# Reshaping an antibody against a DMP19 family protein

Let's begin with a tryptophan. It sits on a helix of our target, a DMP19 family protein from Methylomicrobium lacus, and offers a broad aromatic face in a largely helical site with many acidic side chains. Our binder is an antibody Fv.

Here is the target: MADLIDTTVDKLIRRGFDPMRSPFAHKVAVMLVTAQGIIDNGGFEYLFGNPFHQETRLEDFIAVYEAVGAAKSAEAFQVALTRWREGLSDFESLDAVLWANSEANYKKLDEYIVNHESEYV

And here is the starting antibody: VH: QVQLVQSGAEVKKPGASVKVSCKASGYTFTKDRFSWVRQAPGQGLEWMGWIDLGSGVTSYNQKLQGRVTMTTDTSTSTAYMELRSLRSDDTAVYYCARQDVSKFTYLDYWGQGTLVTVSS VL: DIVMTQSPDSLAVSLGERATINCKSSQSLALLLQGRNLLTWYQQKPGQPPKLLIYWGSTRHSGVPDRFSGSGSGTDFTLTISSLQAEDVAVYYCQSLMYTPRTFGQGTKLEIK

Computed backbone of the complex, before any changes:
């Protein structure tokens, strides 16, 4: 069977997900999967270096991790964003937080989607 | 030049443990992730897990849960994979492979492989 | 767990002809806002470790000949060798880098006809 996260995100993208205008619950699903996938494979350095972030509100990434209850990941993201805005690029310890919590973050997202199913119809 | 050199072949009895080493050279060791992949004779590739050399963070294939431990020694640029409670179906060539996380490059360099034979 | 299914299990192709290998995943490998697929292809010649060919579904690794190309997205991916050469005899594997475990396909053996 298809993963609930995968099915939900695919549906939202096909319906025209807009990172600036879409409902917050849609941002939670799409933006968390995107950020976690990027960080798991390239770290915060790759995330911030990728031009797609220029079409998003970077604070929304922090908000989506907070919304699923991923407090350690949200805090690390906030510190990383602050460092990046100051022109710094030392993300190794912050990457490690996101890597260590990746499986848990996806599980929390799955629970969030289940608990907010009316937002995804 | 990136080079991954693994420890030599091992013969083990069921119930024993094996620890395979993978020594990296030719680059800065601290931004790499090492994956362990095994291949039973005549079979395909099985991902076992990875360890990030800088942070020590690990991710394991749950099918190996409780039996595998990956560690690093940054002072010698060496990654280790230990597999415990060996069974005959653990007979395989064990590979280490590198990913440079800063460049978003997948397993671009592989060790030569280590044959582990488990027999009674 | 993501299941990666390759087809065919083996094929024989004449020198200079086109070879096509398919890989299907049980879940999407697309990294949607970035537009990249976390799907990788490897070549393994007899007695050798695997060698990286294609990453992100379609990007050739440095030093890989132009005759190798990757295509597809989401759940369906294809490795194409446009003009088979003798040194291309190998087993080819796809791998998912989306989620854990990072599963390999079962492999496709390519032989000269």
């Amino acid at each position: 069977m298809a993963d609930l996260i995968d099915t939900t995100v695919d549906k939202l993208i096909r319906r025209g997900f807009d990172p600036m205008r879409s409902p917050f619950a849609h941002k939670v699903a799409v933006m968390l999967v995107t950020a976690q996938g990027i960080i798991d494979n390239g770290g915060f350095e790759y995330l911030f270096g990728n031009p797609f972030h220029q079409e998003t509100r970077l604070e929304d990434f922090i908000a989506v991790y907070e919304a699923v209850g991923a407090a350690k990941s949200a805090e690390a993201f906030q510190v990383a964003l602050t460092r990046w805005r100051e022109g710094l690029s030392d993300f190794e310890s912050l990457d490690a937080v996101l890597w260590a919590n990746s499986e848990a973050n996806y599980k929390k997202l799955d629970e969030y989607i289940v608990n907010h199913e009316s937002e995804y119809v | 030049q990136v080079q991954l050199v693994q420890s030599g072949a091992e013969v083990k009895k069921p119930g024993a443990s094996v620890k395979v080493s993978c020594k990296a050279s030719g680059y800065t060791f601290t931004k790499d992730r090492f994956s362990w992949v095994r291949q039973a004779p005549g079979q395909g590739l099985e991902w076992m897990g990875w360890i990030d050399l800088g942070s020590g963070v690990t991710s394991y294939n749950q099918k190996l849960q409780g039996r595998v431990t990956m560690t690093t020694d940054t002072s010698t640029s060496t990654a280790y994979m230990e597999l415990r409670s060996l069974r005959s179906d653990d007979t395989a060539v064990y590979y280490c492979a590198r990913q440079d996380v800063s460049k978003f490059t997948y397993l671009d360099y592989w060790g030569q492989g280590t044959l582990v034979t488990v027999s009674s | 767990d993501i299941v990666m299914t390759q087809s065919p299990d083996s094929l024989a192709v004449s020198l200079g002809e086109r070879a096509t290998i398919n890989c299907k995943s049980s879940q999407s490998l697309a990294l949607l806002l970035q537009g990249r697929n976390l799907l990788t292809w490897y070549q393994q010649k007899p007695g050798q470790p695997p060698k990286l060919l294609i990453y992100w579904g379609s990007t050739r690794h440095s030093g890989v000949p132009d005759r190798f190309s990757g295509s597809g997205s989401g759940t369906d991916f294809t490795l194409t060798i446009s003009s088979l050469q003798a040194e291309d005899v190998a087993v080819y594997y796809c791998q998912s880098l989306m989620y854990t475990p990072r599963t390999f396909g079962q492999g496709t053996k390519l032989e000269i006809k």

Every structure and outcome here comes from computer prediction, and none has been confirmed by experiment. H: and L: mark heavy and light chain residues, and target residues have no prefix. Numbering runs sequentially along each chain, without an antibody numbering scheme.

At the outset, the heavy chain gathers around that tryptophan, Trp99, while the light chain's first binding loop, CDR-L1, lies along Thr34, Ile38 and Phe52. Each variant is built on and compared with the baseline, the best design so far.

## 1. H:Asp52, H:Phe104 and L:Arg36

We first put tyrosine in place of H:Asp52, isoleucine in place of H:Phe104 and lysine in place of L:Arg36. The calculation strongly disfavors the combination.

In the baseline, the CDR-H2 aspartate rests on Trp99 near the like-charged Glu92, the CDR-H3 phenylalanine lies against Asn41, Gly42 and Tyr46, and the CDR-L1 arginine hydrogen-bonds to Tyr46. The variant cannot be placed reliably on the target, and we cannot tell which substitution is responsible.

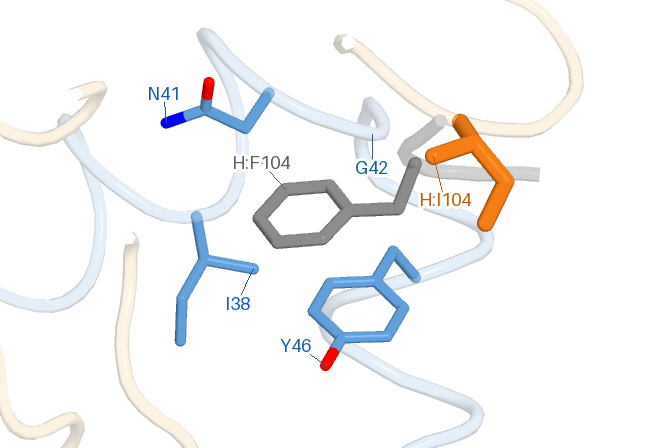
Isoleucine in place of H:Phe104 near Ile38, Asn41, Gly42 and Tyr46, with the old side chain gray, the new one orange and target residues blue. These views use one predicted model apiece and draw its polar contacts as dashes; the text counts only contacts that most of the models share.

## 2. H:Gly54, H:Tyr106 and L:Arg102

Next come arginine in place of H:Gly54, asparagine in place of H:Tyr106 and glutamine in place of L:Arg102. This variant is heavily disfavored.

The original residues only graze the target: the CDR-H2 glycine at Glu92, the CDR-H3 tyrosine at Asn41, and the CDR-L3 arginine at Asp40 and Asn41. Yet the variant has no dependable placement. Those faint contacts don't explain the loss, though the residues may help shape their loops.

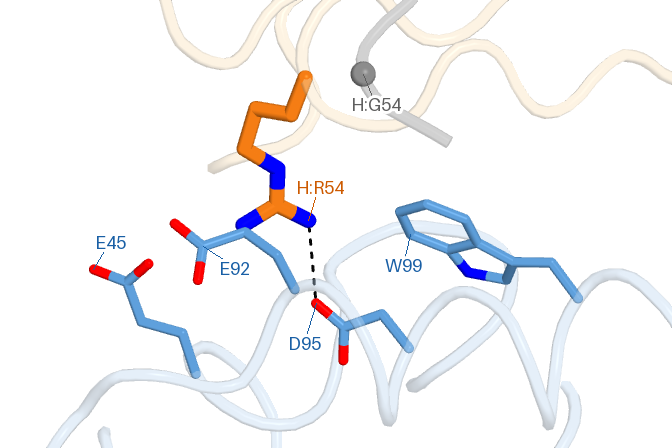
Arginine in place of H:Gly54, with Glu45, Glu92, Asp95 and Trp99.

## 3. H:Phe104, L:Leu31 and L:Arg102

Take lysine in place of H:Phe104, phenylalanine in place of L:Leu31 and tyrosine in place of L:Arg102. Together they are sharply disfavored by the calculation.

The complex again becomes uncertain. Lysine brings a charge where a ring lay, and the CDR-L1 leucine, which fits against Thr34, Gly37 and Ile38, gives way to something bulkier. Either could be costly, as could losing the arginine.

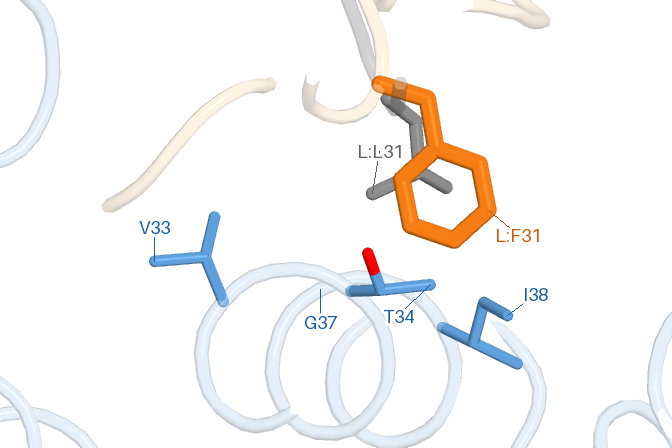
Phenylalanine in place of L:Leu31, overlaid on the baseline's pose, with Val33, Thr34, Gly37 and Ile38.

## 4. L:Arg36

Now we try lysine in place of L:Arg36 alone. The calculation favors it, and it becomes the baseline.

Arginine's hydrogen bond to Tyr46 is gone, and lysine merely brushes that ring, so the contacts don't account for the gain. We do learn that this bond is dispensable, and that the first variant's trouble probably involves its heavy chain substitutions.

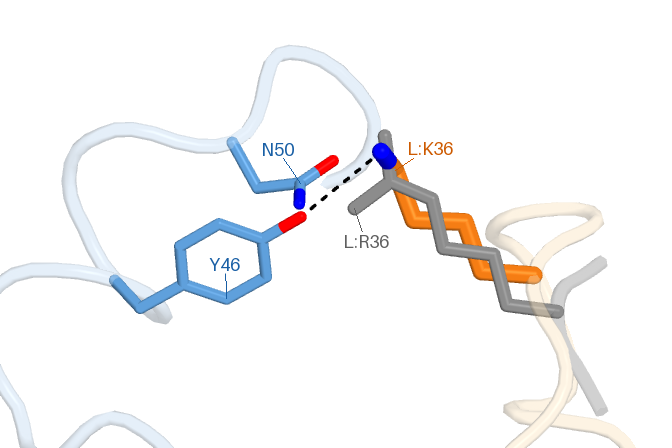
Lysine in place of L:Arg36, beside Tyr46 and Asn50.

## 5. H:Phe104

Valine in place of H:Phe104 is strongly disfavored.

In this baseline the ring spreads over Gly42, Glu45 and Tyr46, whereas valine just reaches Asn41. Glycine has no side chain, so it can leave a flat patch of backbone for a ring to cover. Valine is also hydrophobic, but seems too short for the job.

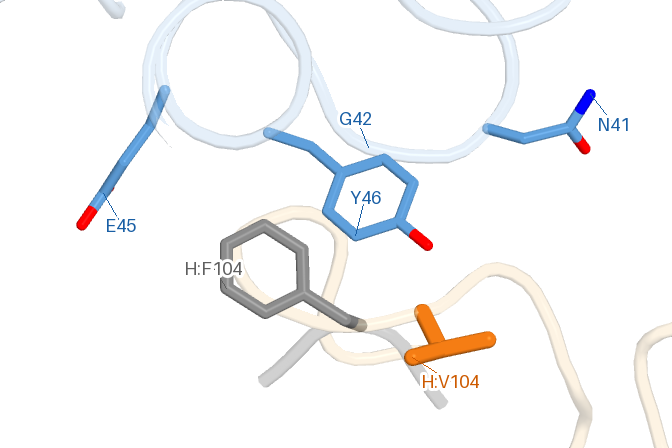
Valine in place of H:Phe104, with Asn41, Gly42, Glu45 and Tyr46.

## 6. H:Val101

Staying in CDR-H3, we put glutamine in place of H:Val101. The calculation disfavors this by a wide margin.

Valine nestles against Gly42 and Trp99, and with glutamine no trustworthy arrangement emerges. The likely reading is that this spot suits a compact nonpolar group and accommodates a longer, polar amide poorly.

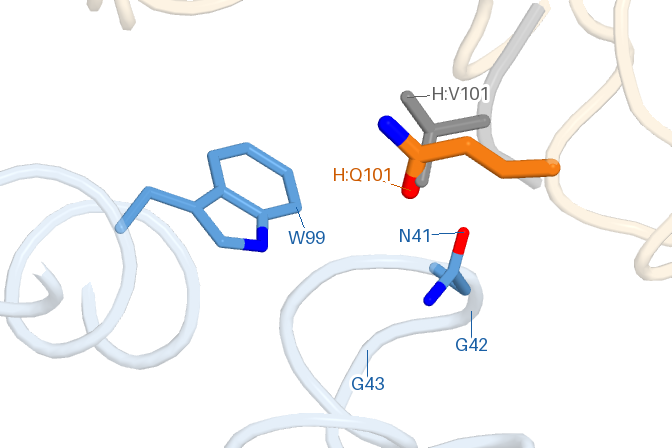
Glutamine in place of H:Val101, among Asn41, Gly42, Gly43 and Trp99.

## 7. L:Gln34

What about isoleucine in place of L:Gln34? It is favored, and we carry it forward alongside L:Lys36.

By this stage the CDR-L1 glutamine only skims Ile38, Tyr46, Asn50 and Phe52. Isoleucine settles against Ile38 and Phe52. Both are nonpolar, so the gain plausibly comes from giving them a hydrocarbon partner that shields them from water.

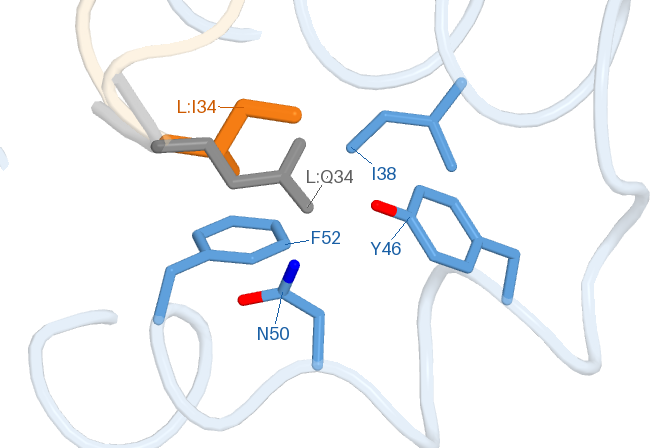
Isoleucine in place of L:Gln34, with Ile38, Tyr46, Asn50 and Phe52.

## 8. H:Asp52, L:Leu33 and L:Ile34

This variant has valine in place of H:Asp52, valine in place of L:Leu33 and glutamine back in place of L:Ile34. The calculation disfavors it heavily.

H:Val52 keeps the Trp99 contact and removes the like charge near Glu92, which gains a hydrogen bond from H:Thr30. In CDR-L1, however, leucine reaches Phe17, Val30, Thr34 and Phe52, while its replacement holds only Phe52. The glutamine lets go of Ile38, and L:Leu31 loses Gly37, although L:Leu32 picks up Val30. Thinner hydrophobic packing is a reasonable suspect, but the substitutions aren't separated here.

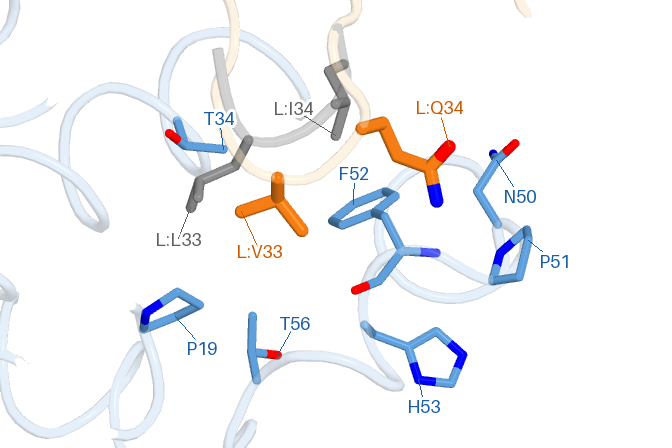
Valine in place of L:Leu33 and glutamine in place of L:Ile34, near Pro19, Thr34, Phe52 and His53.

## 9. L:Leu33

With glutamate in place of L:Leu33, we get a variant the calculation disfavors.

Glutamate stays against Val30 and Thr34 but loses both aromatic partners, Phe17 and Phe52. A carboxylate is costly to take out of water, and this largely nonpolar pocket appears to offer little in return.

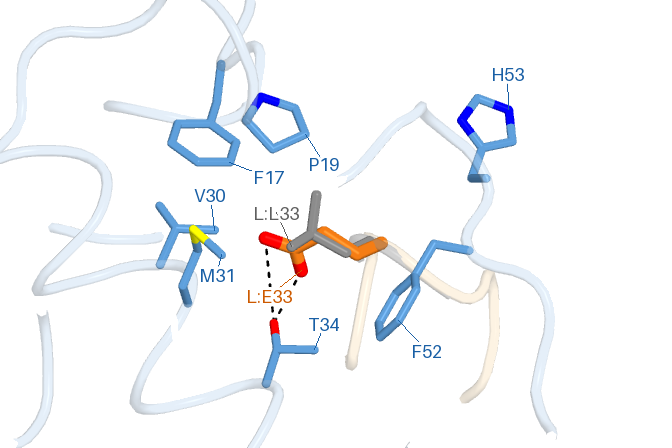
Glutamate in place of L:Leu33, with Phe17, Val30, Thr34 and Phe52 among its neighbors.

## 10. H:Ser102

Aspartate in place of H:Ser102 is neither favored nor disfavored, so the baseline stands.

The CDR-H3 serine hardly meets Glu45, and aspartate puts a like charge close to it. You might expect a penalty, but none is evident. Perhaps water screens the charges.

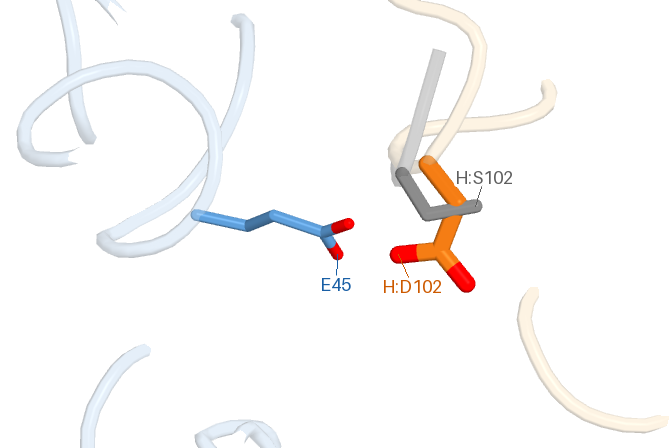
Aspartate in place of H:Ser102, next to Glu45.

## 11. L:Leu97

We move to CDR-L3 for phenylalanine in place of L:Leu97. The calculation is essentially indifferent, and we keep leucine.

Both residues hydrogen-bond to Asn41 through their backbone. That probably explains the tolerance, since the contact doesn't use the side chain.

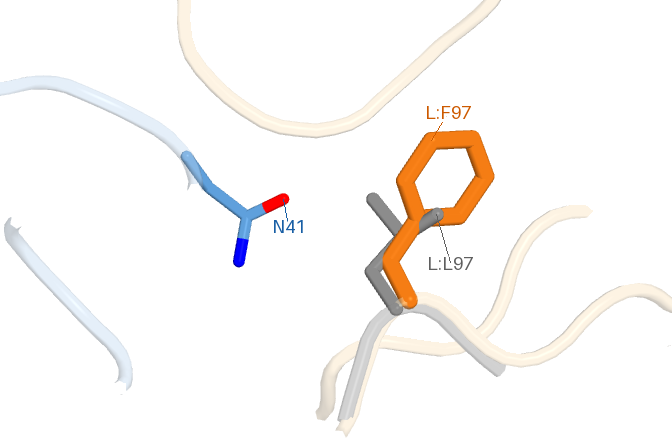
Phenylalanine in place of L:Leu97, beside Asn41.

## 12. H:Arg33

In CDR-H1 we put methionine in place of H:Arg33, and the variant is strongly disfavored.

Arginine donates a hydrogen bond to the backbone of Asp40. Methionine is also long and flexible, but has neither the charge nor a side-chain donor, and the prediction no longer settles on a credible complex. This suggests that arginine's polar tip helps anchor the antibody.

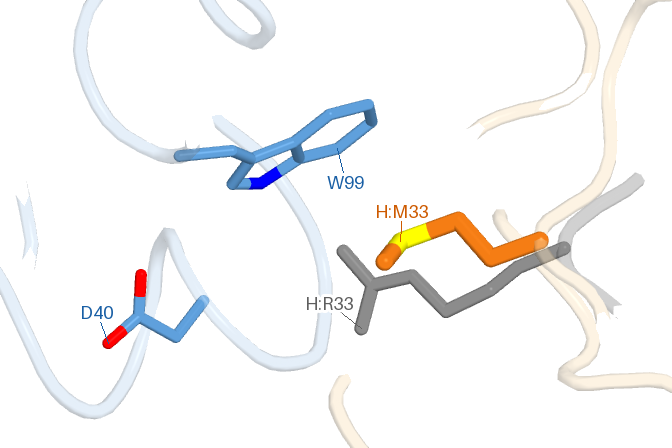
Methionine in place of H:Arg33, overlaid on the baseline's pose, with Asp40 and Trp99.

## 13. L:Arg102

The calculation disfavors our next substitution, histidine in place of L:Arg102.

Though peripheral at the start, this arginine now hydrogen-bonds to Asn41 and the backbone of Asp40. Histidine makes no consistent contact with the target, and elsewhere L:Gln27 slips off Ala2. The shorter side chain probably cannot span the gap.

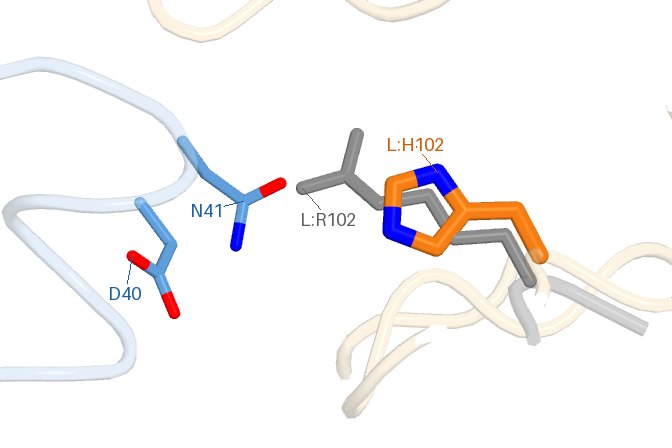
Histidine in place of L:Arg102, with Asp40 and Asn41.

## 14. H:Ser55, H:Phe104 and L:Tyr99

Here we combine asparagine in place of H:Ser55, isoleucine in place of H:Phe104 and phenylalanine in place of L:Tyr99. The set is disfavored.

In CDR-H2, asparagine leans on Ala96 and Trp99, which serine only grazed. Isoleucine meets Asn41, Gly42 and Tyr46, where this baseline's phenylalanine rests on Tyr46 alone. The CDR-L3 ring keeps Ala2 and Tyr106, and L:Trp56 gains a hydrogen bond to Tyr46. These contacts don't explain the decline, and they remind us that touching more of the target need not improve a design.

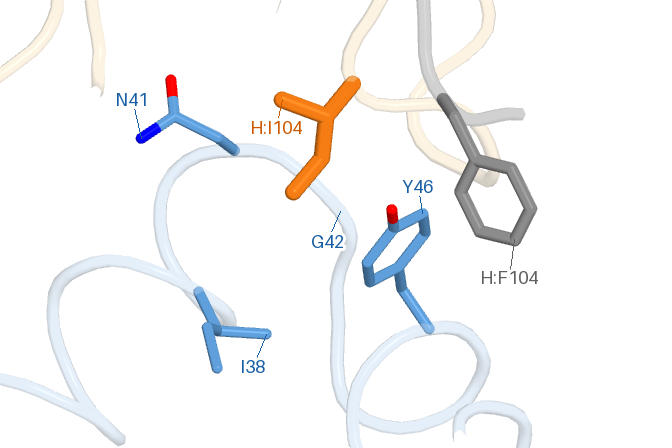
Isoleucine in place of H:Phe104, with Ile38, Asn41, Gly42 and Tyr46.

## 15. L:Gln27, L:Leu33 and L:Leu97

Now consider arginine in place of L:Gln27, methionine in place of L:Leu33 and tyrosine in place of L:Leu97. The calculation favors this variant, and all three enter the baseline.

The CDR-L1 glutamine touches Ala2 and Asp6 and hydrogen-bonds to Asp3; arginine forms salt bridges with both aspartates. Methionine keeps leucine's partners and extends to Pro19 and Met31. Tyrosine preserves the backbone bond to Asn41. Elsewhere H:Phe104 regains Asn41, while L:Trp56 leaves Tyr46 and L:Tyr99 leaves Ala2. Charge pairing and a fuller pocket are both plausible contributors, but neither is tested alone.

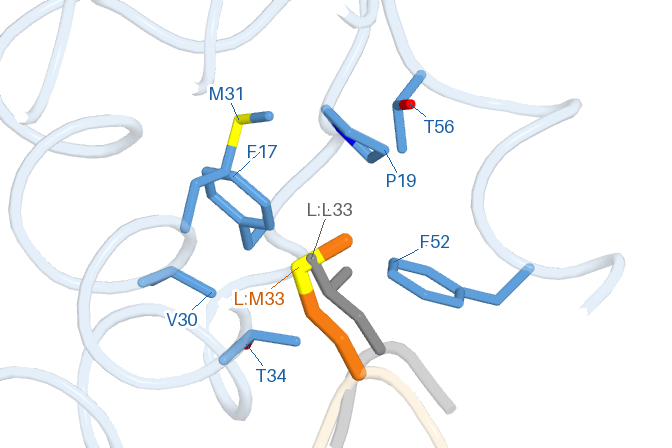
Methionine in place of L:Leu33, among Phe17, Pro19, Val30, Met31, Thr34, Phe52 and Thr56.

## 16. H:Lys31, H:Arg33 and H:Phe104

We put aspartate in place of H:Lys31, threonine in place of H:Arg33 and tyrosine in place of H:Phe104. This combination is sharply disfavored.

In the baseline, the CDR-H1 lysine forms a salt bridge with Glu45, the arginine holds the Asp40 backbone, and the phenylalanine covers Ile38, Asn41, Gly42 and Tyr46. The variant has no reliable placement. Losing the arginine may be enough, judging by variant 12, so we cannot assess the charge reversal or the added hydroxyl separately.

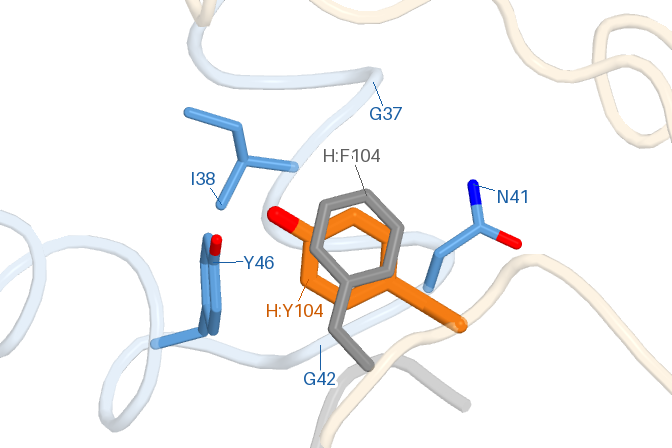
Tyrosine in place of H:Phe104, overlaid on the baseline's pose, with Gly37, Ile38, Asn41, Gly42 and Tyr46.

## What this target wants

The best design is variant 15, which carries L:Arg27, L:Met33, L:Ile34, L:Lys36 and L:Tyr97 with an unchanged heavy chain. The calculation strongly favors it over the start and predicts its interface with confidence.

Here is its sequence: VH: QVQLVQSGAEVKKPGASVKVSCKASGYTFTKDRFSWVRQAPGQGLEWMGWIDLGSGVTSYNQKLQGRVTMTTDTSTSTAYMELRSLRSDDTAVYYCARQDVSKFTYLDYWGQGTLVTVSS VL: DIVMTQSPDSLAVSLGERATINCKSSRSLALLMIGKNLLTWYQQKPGQPPKLLIYWGSTRHSGVPDRFSGSGSGTDFTLTISSLQAEDVAVYYCQSYMYTPRTFGQGTKLEIK

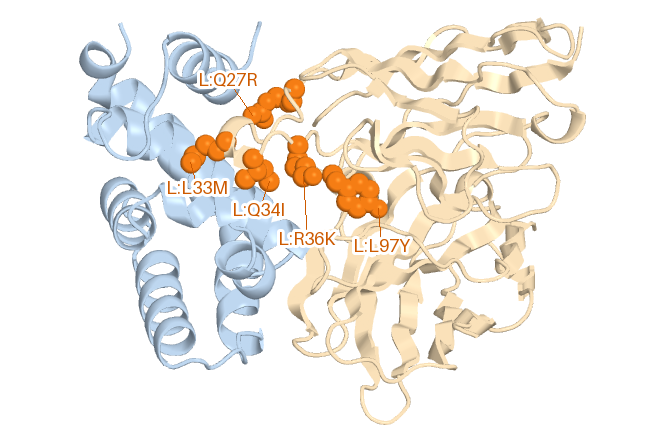
The whole final complex, with the target pale blue, the antibody pale orange and side chains that differ from the start as orange spheres.

The predictions favor nonpolar side chains in CDR-L1: leucine or methionine at L:33 for the pocket around Phe17, Val30 and Phe52, and isoleucine at L:34 against Ile38 and Phe52. In CDR-H3 they favor phenylalanine at H:104 over Gly42 and Tyr46, and compact valine at H:101 against Trp99. H:Trp50 and H:Val57 also rest on that tryptophan, though neither is varied here.

For the polar contacts, they favor arginine at H:33 and L:102, reaching the Asp40 backbone and Asn41. The best design also pairs L:Arg27 with Asp3 and Asp6, and H:Lys31 with Glu45, but neither pairing is tested alone. Lysine is preferred to arginine at L:36, while H:102 and L:97 show some freedom.

The calculations advise against putting an acid in the L:33 pocket, a polar amide at H:101 or a small side chain at H:104, and against giving up the arginines at H:33 and L:102.